# Tuning a helical minibinder against a DUF2147 protein

A tryptophan sits on a strand of the DUF2147 domain-containing protein from Phenylobacterium sp., with leucines, charged residues and a proline-rich tail completing the site around it. Here we follow a 73-residue helical minibinder against that surface. Every structure and binding outcome below comes from computation, and none has been measured.

Target sequence (possibly one domain of the protein): MIAAPSTSLAQVPLAVSGDWVTPGLGGLVRLAPCTGDTSKLCGRLIWVLDERRVRRGTVGTEIIRGLAWRDGAWRDGTMLNPADGRVYKGSIRLVAGAARVSGCAGPLCQEQVWRPLASIPRP

Starting binder: LRRLEELARRLPPEARAVAEFFVLRFSWEPPSERELELAERYLERVAEEDPGGEAAELAREFKRELERIRRAR

Here is the predicted structure of the unmutated complex.
């Protein structure tokens, strides 16, 4: 038997689960354990500010799928870019209360910083 | 915005997150007409999912407050 205490690797920790705001307050993504495998991280696009910038029918769908915890990050899963409908290889790393979210198409990668909705300061 | 924040907190989890996102966004910048339209359309969908429910009534109140904000501009 593998003596794995109920580790964060077996369950998505609360620190990464929740509602996250994308750059420029452009969108809202919910990160949560995957329904079919609660050891993996999934994400659903809850809302976008400018629906003209996303493919039709993308809001409300699961755009992040199957990220596994490995080497200090959630990785080895997929991310759908709502703007073009293409699927990228995705990773998420938590740094100082923010999420560094990366998507790669082969050698070309882009990164965004997402923040918890509750952490955004009010004026 | 205080009334909007109160209404948002009473919504079910998914709608609450979206409504709180609108409150946050509008607290930093006055909403544009397009942003108000998008918010109103979202709330209409919330109300249509269970028209007689508490969430639908809260969504309709939220929409009325957005309309008051629109008229005050």
């Amino acid at each position: 038997m593998i003596a794995a205490p109920s580790t964060s690797l077996a369950q998505v920790p609360l620190a990464v689960s929740g509602d996250w705001v994308t750059p420029g307050l452009g969108g809202l993504v919910r990160l949560a354990p995957c329904t079919g495998d609660t050891s993996k991280l999934c994400g659903r696009l809850i809302w976008v500010l400018d629906e003209r910038r996303v493919r039709r029918g993308t809001v409300g769908t699961e755009i992040i799928r199957g990220l596994a915890w490995r080497d200090g990050a959630w990785r080895d899963g997929t991310m759908l870019n709502p703007a073009d409908g293409r699927v990228y290889k995705g990773s998420i790393r938590l740094v100082a209360g923010a999420a560094r979210v990366s998507g790669c198409a082969g050698p070309l990668c882009q990164e965004q910083v997402w923040r918890p909705l509750a952490s955004i300061p009010r004026p | 915005l205080r009334r909007l924040e109160e209404l948002a907190r009473r919504l079910p989890p998914e709608a609450r997150a979206v409504a709180e996102f609108f409150v946050l966004r509008f607290s930093w910048e006055p909403p544009s007409e397009r942003e108000l339209e998008l918010a109103e359309r979202y709330l209409e969908r919330v109300a249509e999912e269970d028209p007689g429910g508490e969430a639908a009534e809260l969504a309709r109140e939220f929409k009325r407050e957005l309309e008051r904000i629109r008229r005050a501009r």

The binder's second helix runs across the target's Trp47 and Leu25 toward the tail, while its third faces Trp47 and the stretch from Leu49 to Arg52. All mutations are in the binder. Each variant is built from and compared with the current lead, initially the starting design.

## 1. Phe21 to Gln and Phe22 to Ile

With Phe21 changed to Gln and Phe22 to Ile, predicted binding is reduced. In the lead, Phe21 nestles among the target's Val21, Leu25, Gly27, Trp47 and Leu117, and Phe22 also leans on Trp47. The variant cannot be placed on the target with confidence. A polar amide seems a poor substitute for a ring in such greasy surroundings, but this pair cannot tell us which mutation is responsible.

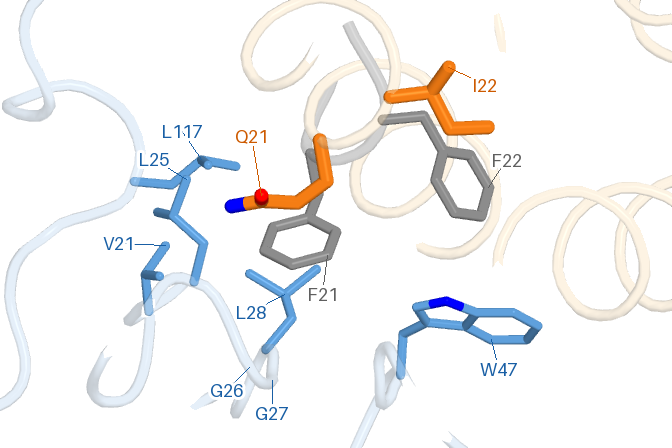
Phe21 to Gln and Phe22 to Ile, overlaid on the earlier pose near the target's Leu25, Trp47 and Leu117, with old side chains gray, new ones orange and target residues blue. The close-ups each come from a single predicted structure, whose polar contacts are dashed; only those that persist from model to model count as bonds in the text.

## 2. Glu5 to His and Ala17 to Gln

Changing Glu5 to His and Ala17 to Gln gives a poorer predicted binder, with no reliable pose. Glu5, on the first helix, forms a salt bridge with the target's Arg122 that histidine is unlikely to preserve. Ala17, on the second, just brushes the target's Asp19, Leu28, Arg30 and Leu117, where glutamine may lack room. Either mutation could account for the loss.

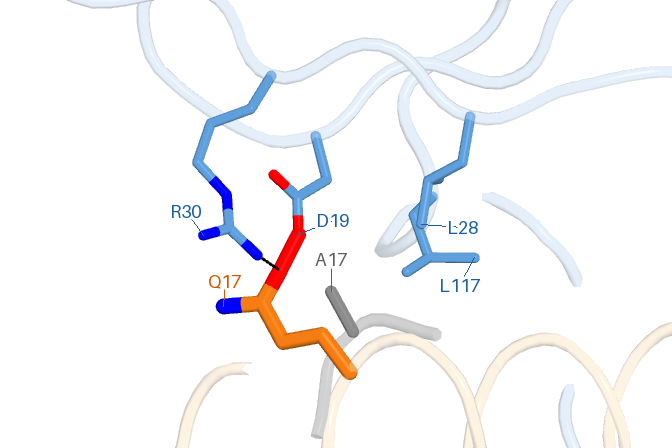
Ala17 to Gln, with the target's Asp19, Leu28, Arg30 and Leu117.

## 3. Pro13 to Ile and Phe21 to Ser

The variant carrying Pro13 to Ile and Phe21 to Ser underperforms in silico. Its position on the target is uncertain. Pro13 only grazes the target's Arg30, so suspicion falls on serine, which would leave most of the ring's space empty, although the mutations are not separated here.

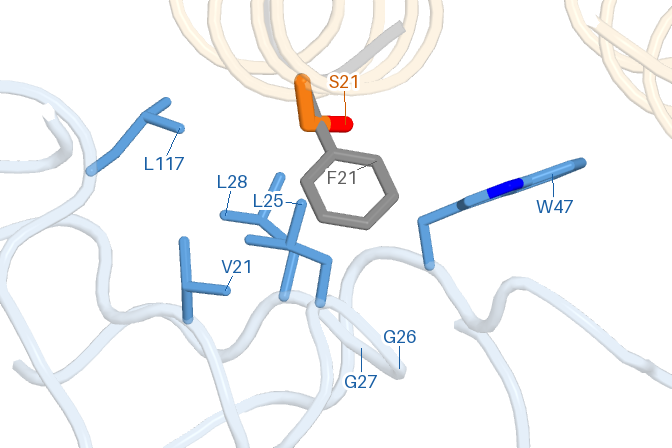
Phe21 to Ser, overlaid on the earlier pose among the target's Val21, Leu25, Trp47 and Leu117.

## 4. Phe21 to Tyr

Mutating Phe21 to Tyr alone reduces predicted binding. Tyrosine keeps the ring and adds only a hydroxyl, yet no convincing pose emerges. Burying a hydroxyl takes both space and a hydrogen-bonding partner, and this patch may offer neither. Together with the glutamine and serine variants, the result suggests a preference for a large, entirely nonpolar side chain.

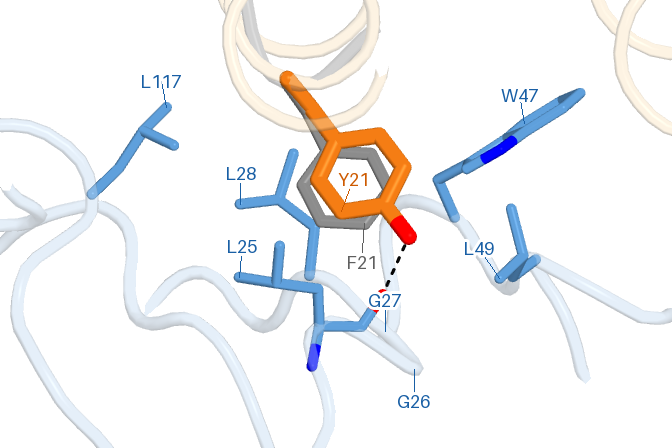
Phe21 to Tyr, beside the target's Leu25, Gly27, Trp47 and Leu117.

## 5. Tyr42 to Leu

Tyr42 to Leu makes a poorer predicted binder. The tyrosine reaches from the third helix to lie against the target's Trp47, and without it the modelled complex becomes unreliable. Leucine is hydrophobic but shorter, and probably cannot reproduce the broad contact of one aromatic ring with another.

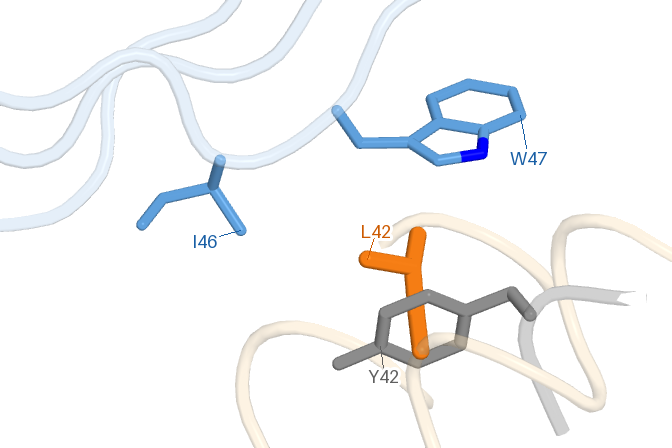
Tyr42 to Leu, near the target's Ile46 and Trp47.

## 6. Leu1 to Met and Ser27 to Leu

After Leu1 to Met and Ser27 to Leu, predicted binding is essentially unchanged. Neither residue at position 1 keeps a steady contact with the target. Ser27 rests on the target's Pro123, and leucine extends that contact to Arg122. Extra contact at this edge brings no evident gain, and the starting design remains the lead.

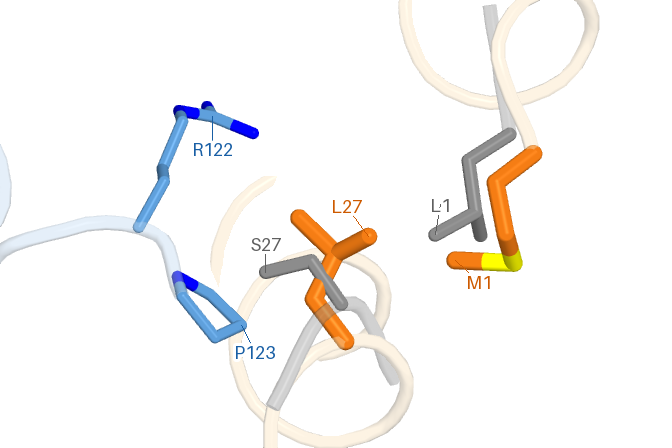
The Leu1 to Met and Ser27 to Leu variant, with the target's Arg122 and Pro123.

## 7. Glu14 to Val

Glu14 to Val performs about as well as the lead in silico. Glutamate, on the second helix, forms a salt bridge with the target's Arg44 and lies against Ile46. Valine gives up both and merely skims Arg30. The bridge therefore appears dispensable, perhaps because water competes well for surface charges. The mutation is not kept.

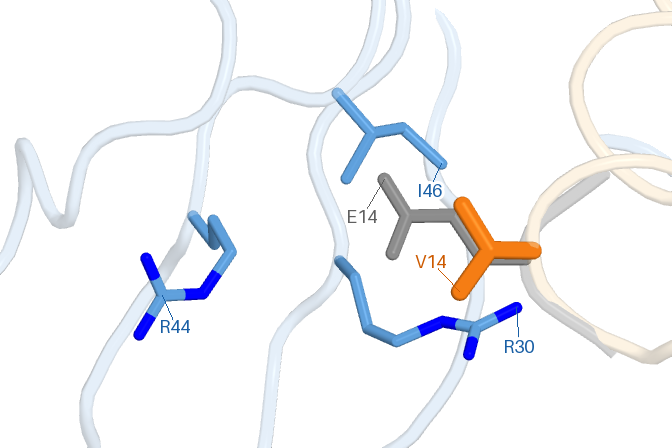
Glu14 to Val, with the target's Arg30, Arg44 and Ile46.

## 8. Pro13 to Val

Pro13 to Val leaves predicted binding much as it was. Both side chains make only glancing contact with the target's Arg30, as expected of a peripheral position. The lead keeps its proline. This tolerance also hints that serine was the problem in variant 3, though valine is not isoleucine.

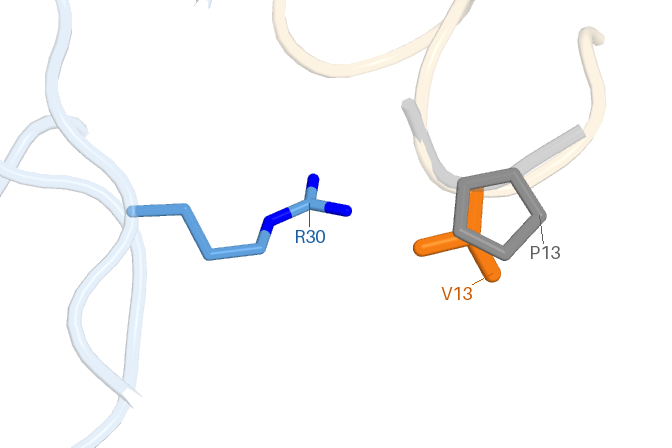
Pro13 to Val, next to the target's Arg30.

## 9. Glu35 to Lys

With Glu35 to Lys, the design underperforms in silico. Glu35, on the third helix, touches the target's Leu49, while the lysine variant has no dependable pose. That contact does little to explain the result. One possibility is that reversing the charge disturbs a helix that already carries Arg34 and faces the target's Arg52.

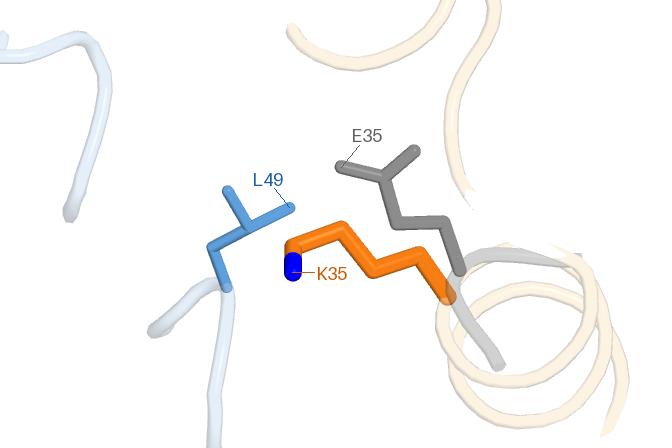
Glu35 to Lys, overlaid on the earlier pose beside the target's Leu49.

## 10. Arg34 to Tyr

Arg34 to Tyr outperforms the lead in silico by a wide margin. Arginine presses against the target's Arg52, putting positive charges side by side. Tyrosine keeps that contact without the repulsion, adds packing against the target's Asp50, and forms a hydrogen bond to the backbone of Glu51.

The effect spreads, too: the binder's Phe21 now reaches the target's Leu49, and its Leu38 reaches both Trp47 and Leu49. Replacing a mismatched charge with a well-fitted ring seems to let the helices settle more closely. This variant becomes the current lead.

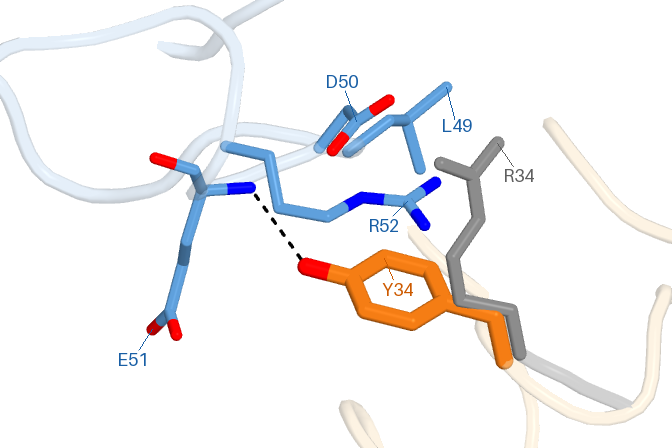
Arg34 to Tyr, with the target's Leu49, Asp50, Glu51 and Arg52.

## 11. Trp28 to Phe and Glu61 to Ala

Combining Trp28 to Phe with Glu61 to Ala improves predicted binding. Trp28, on the second helix, hydrogen-bonds to the backbone of the target's Pro121 and rests on Pro121 and Pro123. Phenylalanine cannot make that bond, but it keeps Pro123 and picks up the target's Leu25 and Ile120, a plausible trade for better hydrophobic fit.

Position 61, on the fourth helix, has no lasting target contact in either form. Alanine could still help by stabilizing that helix, so neither mutation gets sole credit. Both are carried forward.

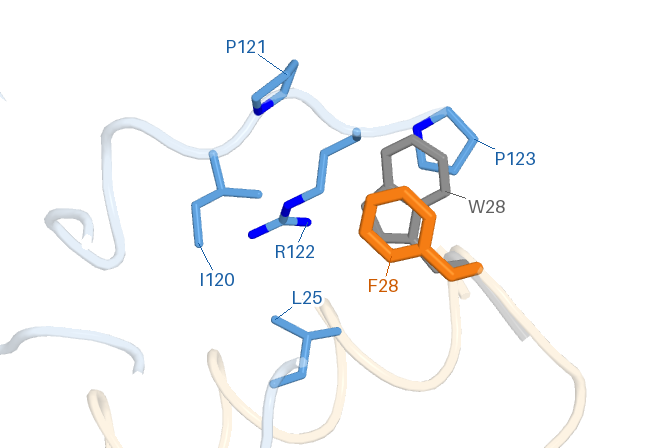
Trp28 to Phe, with the target's Leu25 and its tail from Ile120 to Pro123.

## 12. Ser27 to Glu

Ser27 to Glu sharply reduces predicted binding. Glutamate retains serine's contact with the target's Pro123 and adds packing and a salt bridge with Arg122, which looks attractive. Meanwhile, the binder's Leu24 loses contact with the target's Leu25. Leucine at position 27 seemed tolerated in an earlier lead, so charge is a likelier cause than size. The new bridge may pull the interface out of its preferred fit.

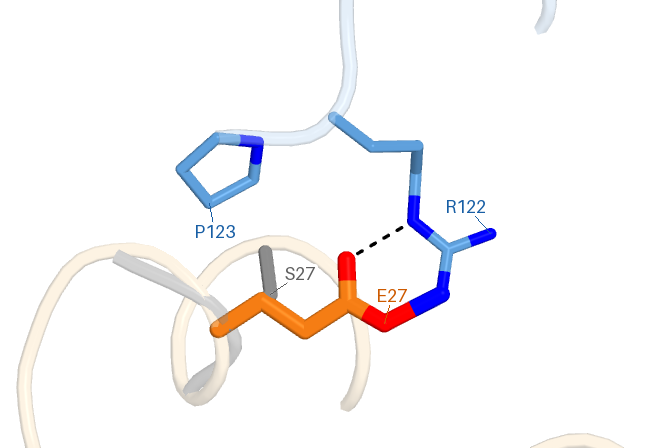
Ser27 to Glu, beside the target's Arg122 and Pro123.

## 13. Glu20 to Asp

Glu20 to Asp yields a much poorer predicted binder. Both residues sit at the fringe of the target's Leu117 and Arg122, so the contacts do not explain the drop. Aspartate is less suited to helices than glutamate, and it may unsettle the turn that holds the binder's Phe21.

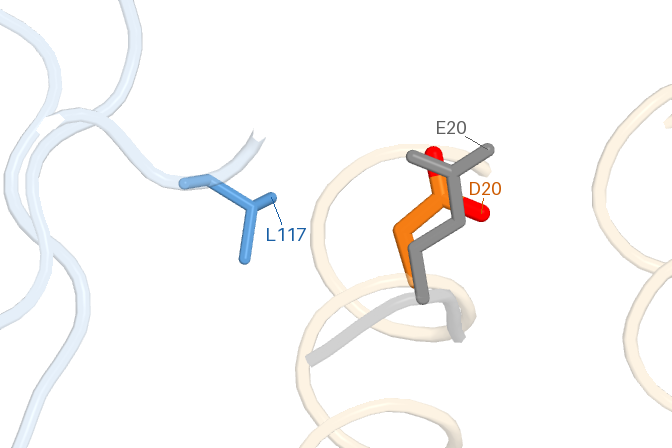
Glu20 to Asp, near the target's Leu117.

## 14. Tyr42 to Ile

Tyr42 to Ile underperforms badly in silico. The lead's tyrosine still lies against the target's Trp47, whereas the variant cannot be positioned reliably. Leucine and isoleucine have now both fallen short here, suggesting that hydrophobicity alone cannot replace the ring's reach and flat face.

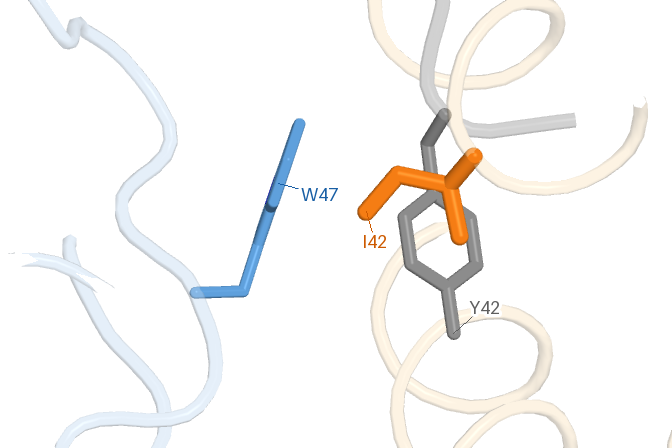
Tyr42 to Ile, with the target's Trp47.

## 15. Tyr34 to Asn

When Tyr34 becomes Asn, predicted binding is greatly reduced. Asparagine makes only faint contact with the target's Leu49, Asp50 and Arg52, and the hydrogen bond to the Glu51 backbone disappears. The binder's Glu14 also slips off the target's Ile46. Since asparagine is neutral too, tyrosine's advantage probably involves its packing and hydrogen bond as well as relief from repulsion.

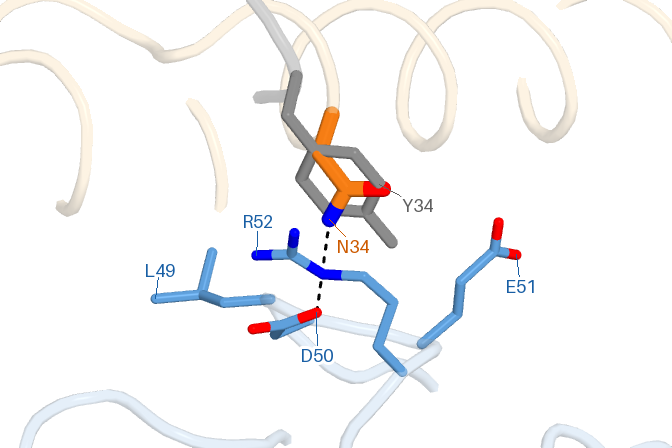
Tyr34 to Asn, with the target's Leu49, Asp50, Glu51 and Arg52.

## 16. Phe22 to Ile

Phe22 to Ile produces a better predicted binder. Both side chains lean on the target's Trp47, so the contacts show no clear reason. The more compact isoleucine may fit better beside the binder's other rings. It becomes part of the current lead. The same mutation appeared in variant 1, which points to Phe21 to Gln as the trouble there, although the lead has since changed.

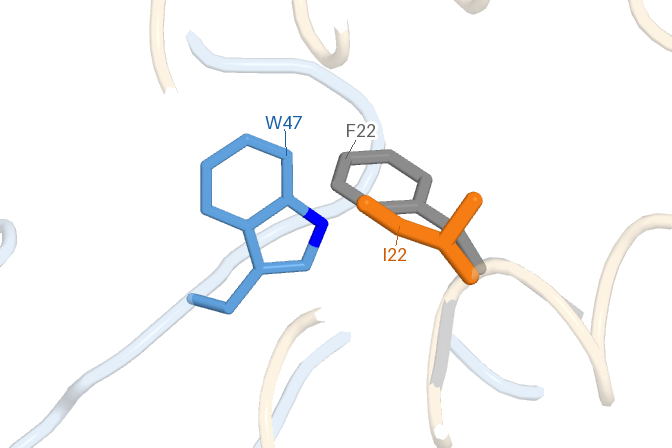
Phe22 to Ile, against the target's Trp47.

## 17. Ile22 to Val

Ile22 to Val lowers predicted binding steeply. Valine is just one carbon smaller, yet no trustworthy pose remains. Isoleucine's extra length may be what reaches the target's Trp47. Across phenylalanine, isoleucine and valine, the predictions suggest a narrow optimum in size.

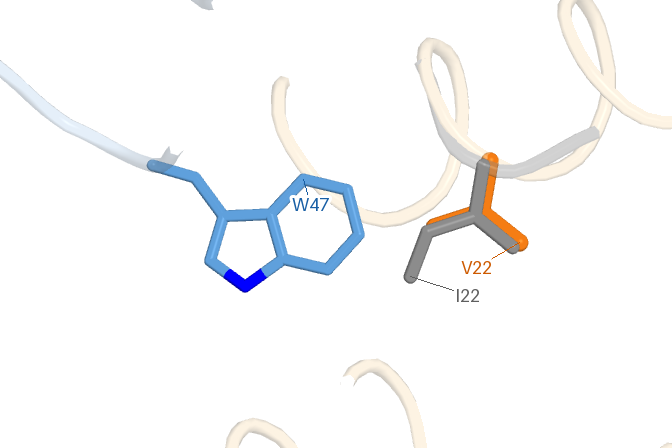
Ile22 to Val, near the target's Trp47.

## What this target wants

The best design is variant 16, which carries Phe22 to Ile, Trp28 to Phe, Arg34 to Tyr and Glu61 to Ala. It far outperforms the starting design in silico, and its interface is modelled with confidence.

Final binder: LRRLEELARRLPPEARAVAEFIVLRFSFEPPSEYELELAERYLERVAEEDPGGEAAELARAFKRELERIRRAR

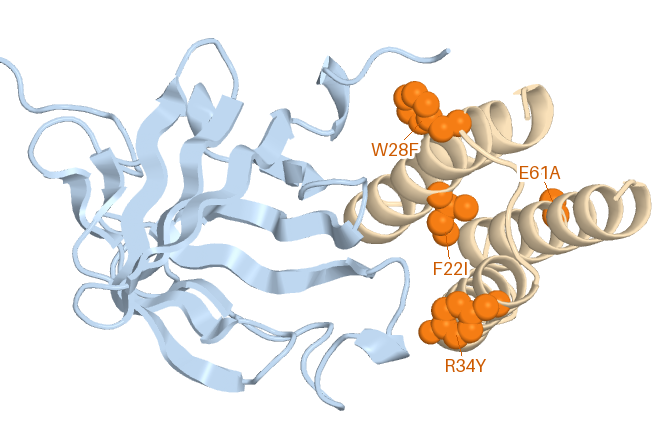
The final complex, with the target pale blue, the binder pale orange and the side chains that differ from the start as orange spheres.

The predictions favor a closely fitted hydrophobic center around the target's Trp47. On the binder, that means phenylalanine at 21, isoleucine at 22 and tyrosine at 42, with Val18 and Leu38 packing alongside. On one flank, they favor Tyr34, a neutral ring that lies against the target's Arg52 and hydrogen-bonds to the nearby backbone. On the other, they favor Phe28 against the target's Leu25, Ile120 and Pro123, though it was only tried together with Ala61.

Binder positions 13 and 14 appear forgiving, and salt bridges are an unreliable guide to predicted binding. The computed results argue against polar groups at 21, valine at 22, leucine or isoleucine at 42, and arginine or asparagine at 34. They also disfavor aspartate at 20, glutamate at 27 and lysine at 35.